# Substitutions in a helical minibinder against a threonine efflux protein

A helix-borne phenylalanine, set among leucines and a methionine, marked the binding site on the threonine efflux protein from Pseudomonadota. All structures and binding effects described here were computed from models of the complex, and none was measured.

Target sequence: MISADKPIRTPQVRPFNSALEYGFRTLFILNAAGGHAMDLQRLVSYDYLLVHSGDVDDGPASLHPAMPHRGTELLVKRNVIHAGLTQMLAKELIQIVFAPQGFLYRATDMTAAFIKLLKSAYAHELGARANWIVDRFGRYTDQELEAFMAQNVGRWGTEFDRLTAVDLLEL

Starting binder, 84 residues: MTVEELEEEGEELVEAFEEAEDDEERQEVVEKIEELMLDAIDMVLELISKIRAEGPLKALLDALSRAYKTLDRLFQVTEGAFFN

The binder met the target through its second and third helices, with I41, V44, L45 and L71 gathered around that phenylalanine, target F114. Each design was made from the running best, initially the starting binder.

## 1. R52->M

Binder R52, in helix 2, lightly touched target D109, M110 and A113. In predicted binding, the R52->M variant fell far short of the running best. Methionine kept only a glancing contact with M110. Losing a positive charge near acidic D109 may have mattered, although such sparse contacts hardly explained so large a drop.

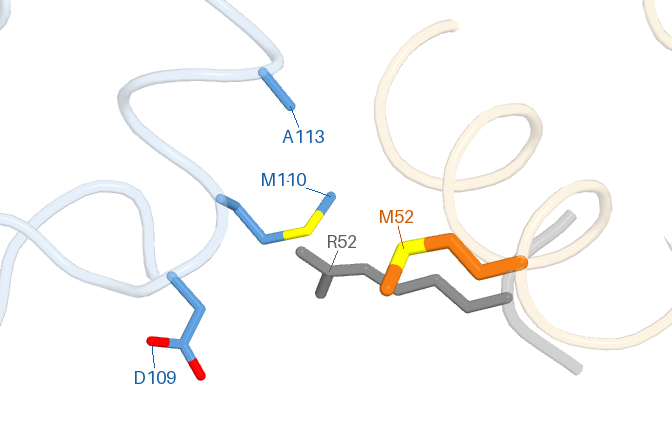
R52->M beside target D109, M110 and A113, with the old side chain gray, the new one orange and target residues blue. In every panel, a dashed line is a polar contact in that particular model; some don't hold up in repeat predictions, and the text doesn't count them.

## 2. D42->S

Binder D42, in helix 2, formed a salt bridge with target K91. With D42->S applied, modelled binding went down sharply. Serine hydrogen-bonded to K91, and binder L38 lost contact with target L20. A neutral hydroxyl was probably a poor replacement for the charge pair.

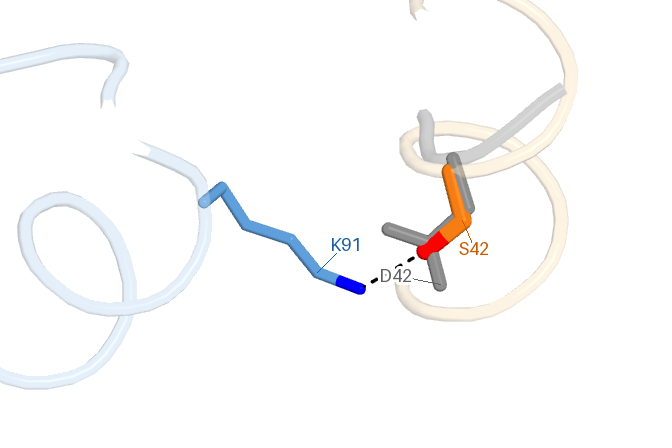
D42->S beside target K91.

## 3. Y68->W/T78->Y

In helix 3, binder Y68 rested on target L117, and T78 grazed target E21. The predicted result was much poorer binding. W68 contacted target L117 and K119, while Y78 lay against E21 and hydrogen-bonded to target S18. Binder E79 lost its salt bridge to target R25. The larger rings may have disturbed neighbouring interactions, but neither could be blamed individually.

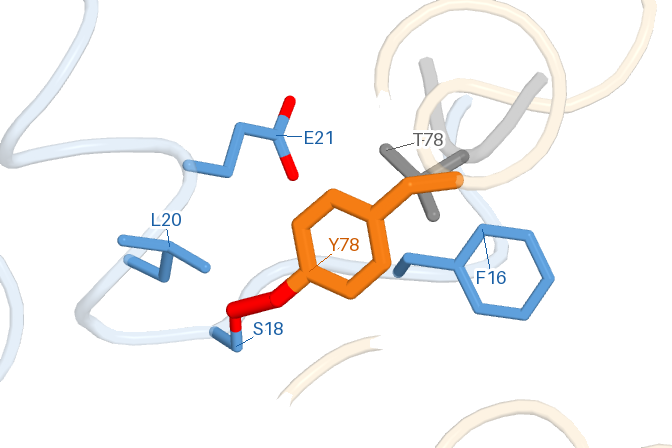
T78->Y among target F16, S18, L20 and E21.

## 4. I41->W/I48->L

In helix 2, binder I41 nestled against target F24, K91 and F114, and I48 against target M110, A113 and L117. This variant's computed binding greatly underperformed the running best. No reliable placement of the binder emerged, so new contacts could not be assigned. Tryptophan may have overfilled the space beside F114, though the leucine could also have contributed.

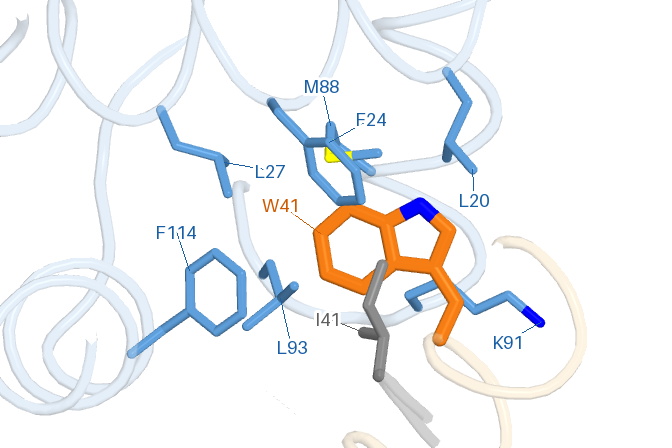
I41->W with target residues including F24, K91, L93 and F114.

## 5. M37->I

Binder M37, in helix 2, leaned on target L20. When M37->I was introduced, predicted binding went down. Isoleucine still reached L20, but the binder shifted, separating its D72 from target L118 and its F75 from target L126. A branched side chain perhaps fitted less easily than flexible methionine.

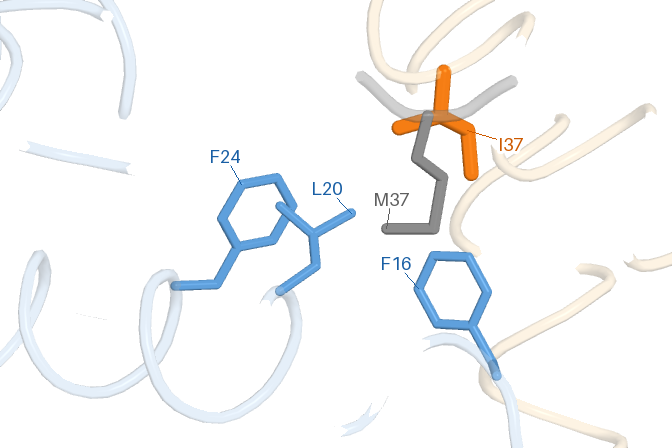
M37->I near target F16, L20 and F24.

## 6. Y68->R

The ring of binder Y68 lay on target L117. The verdict from the model was improved binding, and Y68->R was carried forward. Arginine ran along target L117 and K119 and hydrogen-bonded to the L117 backbone, suggesting that this edge suited a flexible chain tipped with hydrogen-bond donors. Binder R52 also gained a bond to the backbone of target D109, but that had appeared in designs 3 and 5 without a net benefit.

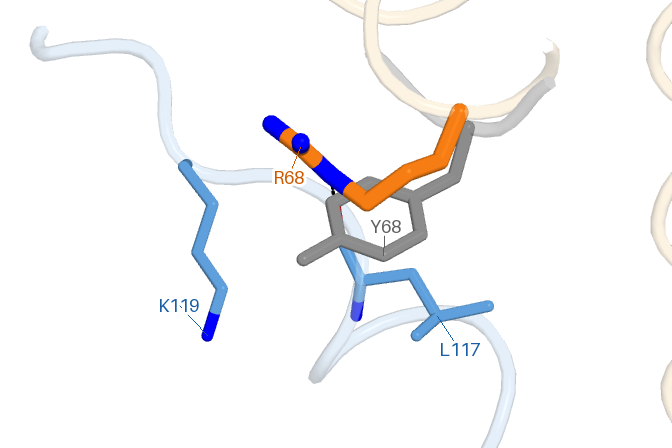
Y68->R beside target L117 and K119.

## 7. F83->L

Binder F83, at the end of helix 3, contacted target L63, H64 and P65. The F83->L variant's predicted binding paralleled the running best, and F83 was retained. Leucine settled against target A121 and Y122 instead, apparently exchanging one nonpolar contact for a comparable one.

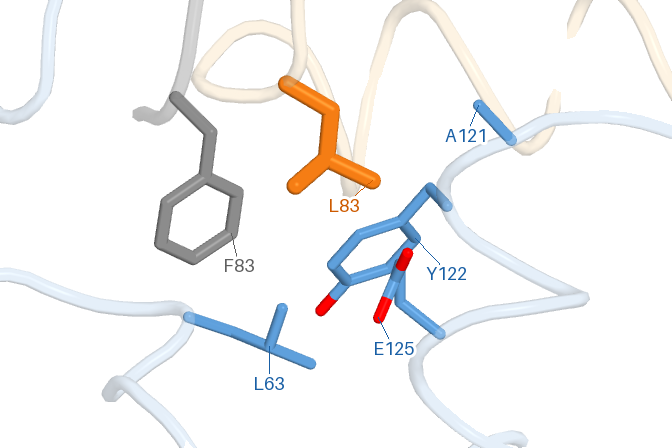
F83->L near target L63, A121, Y122 and E125, with the old binder laid onto the new pose.

## 8. E34->D

Binder E34, in helix 2, hydrogen-bonded to target S18 and touched L20 and the similarly charged E21. With E34->D, computed binding stayed flat, and the substitution was not kept. Aspartate preserved the S18 and L20 contacts while withdrawing from E21, suggesting that either acid could serve.

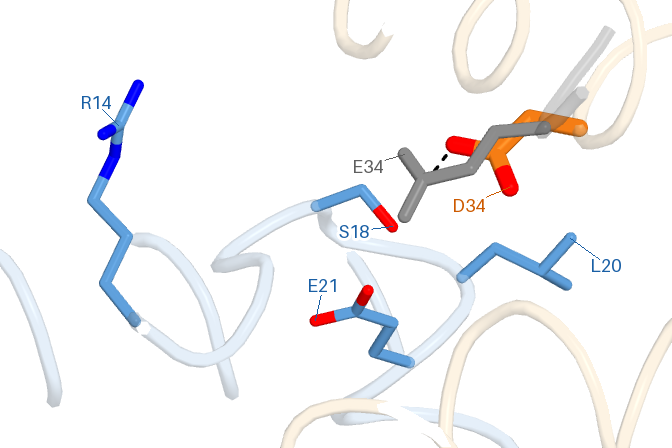
E34->D among target R14, S18, L20 and E21.

## 9. D72->Y

Binder D72, in helix 3, sat against target L118 and K119 and hydrogen-bonded to the backbone of K119 and S120. The prediction for D72->Y was poorer binding. Tyrosine merely rested on S120, the binder shifted, and its E34 traded target S18 and L20 for F16 and N17. A compact carboxylate can accept hydrogen bonds from adjacent backbone amides, an arrangement the bulky ring probably could not reproduce.

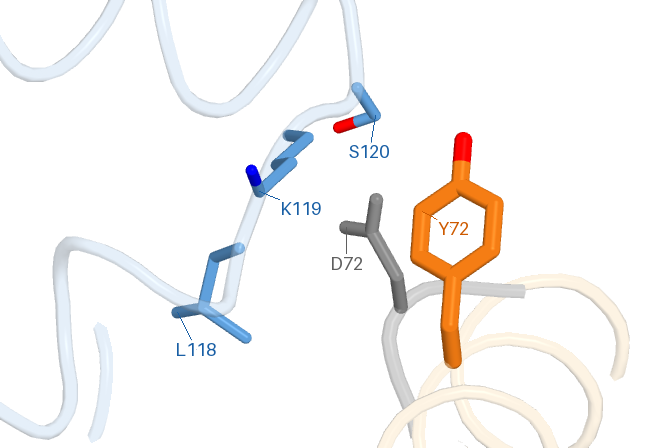
D72->Y beside target L118, K119 and S120.

## 10. D23->F

Binder D23, early in helix 2, only brushed target Q12 and V13. The variant's modelled binding matched the running best, which was left unchanged. Phenylalanine skimmed target R9, V13 and R14, probably too loosely to bury its ring.

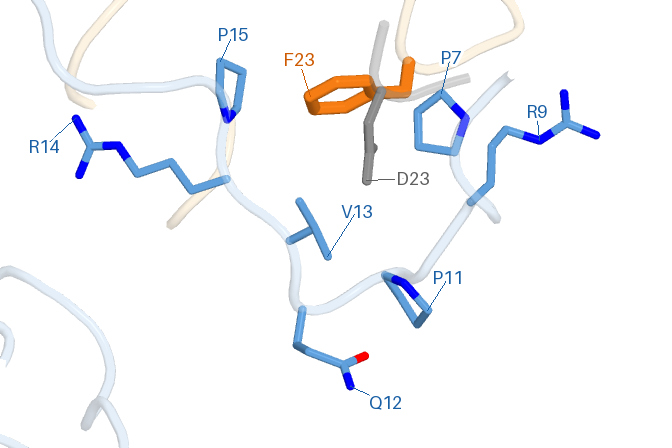
D23->F near target residues including R9, Q12, V13 and R14.

## 11. E34->D/F82->A

Binder E34 bonded to target S18 beside L20 and E21, while F82, late in helix 3, grazed target P15, N17 and P65. With both substitutions applied, predicted binding held level, and the pair was not adopted. D34 maintained the S18 bond, and A82 touched target H64. Since E34->D alone had been neutral, the ring at position 82 appeared dispensable.

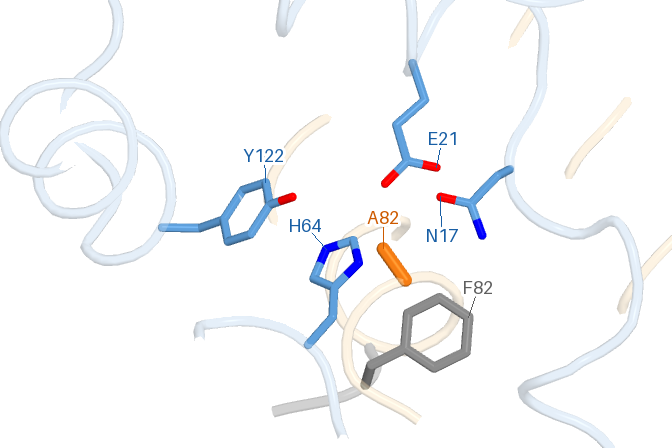
F82->A near target N17, E21, H64 and Y122, with the old binder laid onto the new pose.

## 12. E79->Y/F82->A

Binder E79, in helix 3, touched and hydrogen-bonded to target Y122 but lay close to acidic target E21. Binder F82 had only faint contacts with target P15, N17 and P65. The computed outcome was greatly improved binding, and both substitutions joined Y68->R in the running best.

In a shifted pose, Y79 fitted against target E21, F24 and Y122 and hydrogen-bonded to the E21 backbone, while A82 met target R14. Binder V44 also reached target L117, and binder Q76 bonded to target S120. Replacing charge repulsion with aromatic packing was the likeliest explanation, given that F82->A had brought no gain in design 11. E79->Y was not tested alone, however, so a joint effect remained possible.

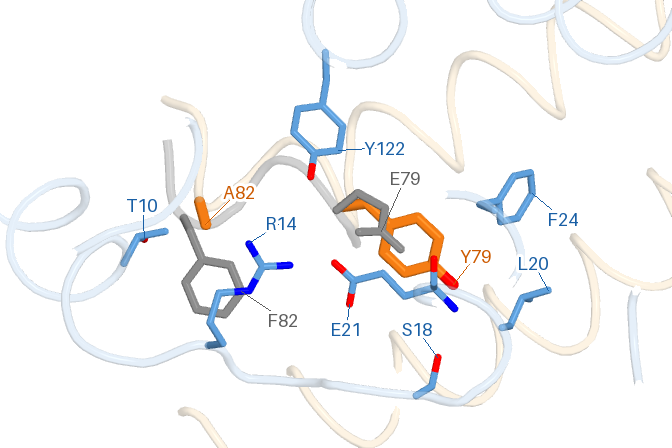
E79->Y/F82->A with target residues including R14, E21, F24 and Y122.

## 13. V30->A/S49->K

In helix 2, binder V30 contacted target F16, and S49 just reached target M110. This variant's predicted binding was on a par with the running best, and it was not retained. A30 had no persistent partner, whereas K49 lay against M110 and formed a salt bridge with target E92. Binder Y79 lost its backbone hydrogen bond. Gains and losses may have cancelled, or each may have been minor.

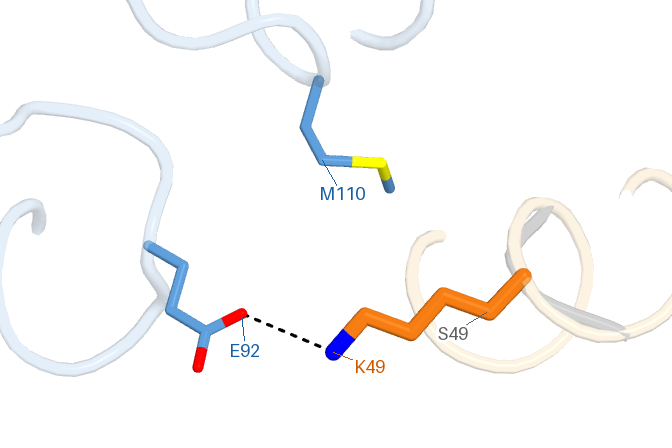
S49->K beside target E92 and M110.

## 14. E31->R

Binder E31, in helix 2, made no lasting contact with the target. After the charge reversal, modelled binding stayed flat, and E31 was kept. Arginine likewise found no stable partner, which probably explained the tolerance. Binder A82 lost contact with target R14 at no evident cost.

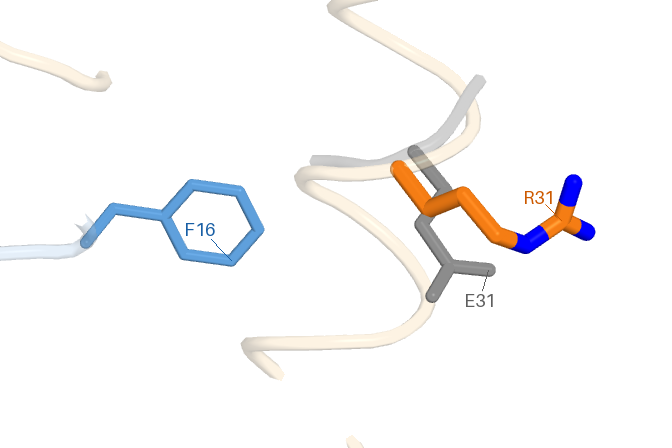
E31->R with target F16.

## 15. Q27->R/Y79->F

Binder Q27, in helix 2, brushed target F16, while Y79 contacted target E21, F24 and Y122 and bonded to the E21 backbone. The net prediction was essentially unaffected binding, so the running best stood. R27 rested on F16, and F79 lay against target L20, E21 and F24 without the hydrogen bond. The ring thus seemed more important than its hydroxyl, although R27 might have masked a loss.

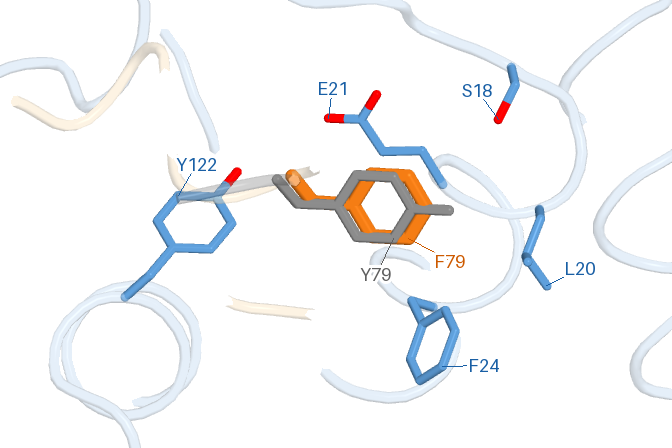
Y79->F among target S18, L20, E21, F24 and Y122.

## The final design and the target's preferences

Design 12 was the best overall, carrying Y68->R/E79->Y/F82->A. Its interface was modelled with confidence, and its predicted binding far exceeded that of the starting binder.

Final sequence: MTVEELEEEGEELVEAFEEAEDDEERQEVVEKIEELMLDAIDMVLELISKIRAEGPLKALLDALSRARKTLDRLFQVTYGAAFN

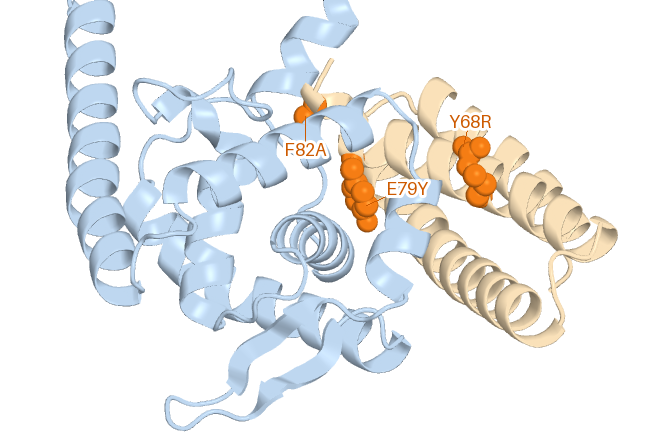
The final complex, with the target pale blue, the binder pale orange and side chains that differ from the start as orange spheres.

The predictions favored a nonpolar core, with binder I41, V44, L45, I48 and L71 covering the patch around target F114, flexible M37 on target L20, and F75 against target F24 and Y122. Around it, they favored an acid at binder position 42 for target K91, aspartate at 72 for the target's K119–S120 backbone, and arginines at 52 and 68 within reach of the target backbone. At 79, in the presence of A82, they preferred an aromatic ring to an acid beside target E21.

Binder positions 23, 27, 30, 31, 34, 49, 82 and 83 tolerated the substitutions tried. The models argued against removing R52, D42 or D72, placing branched isoleucine at 37, or introducing the bulky pairs I41->W/I48->L and Y68->W/T78->Y.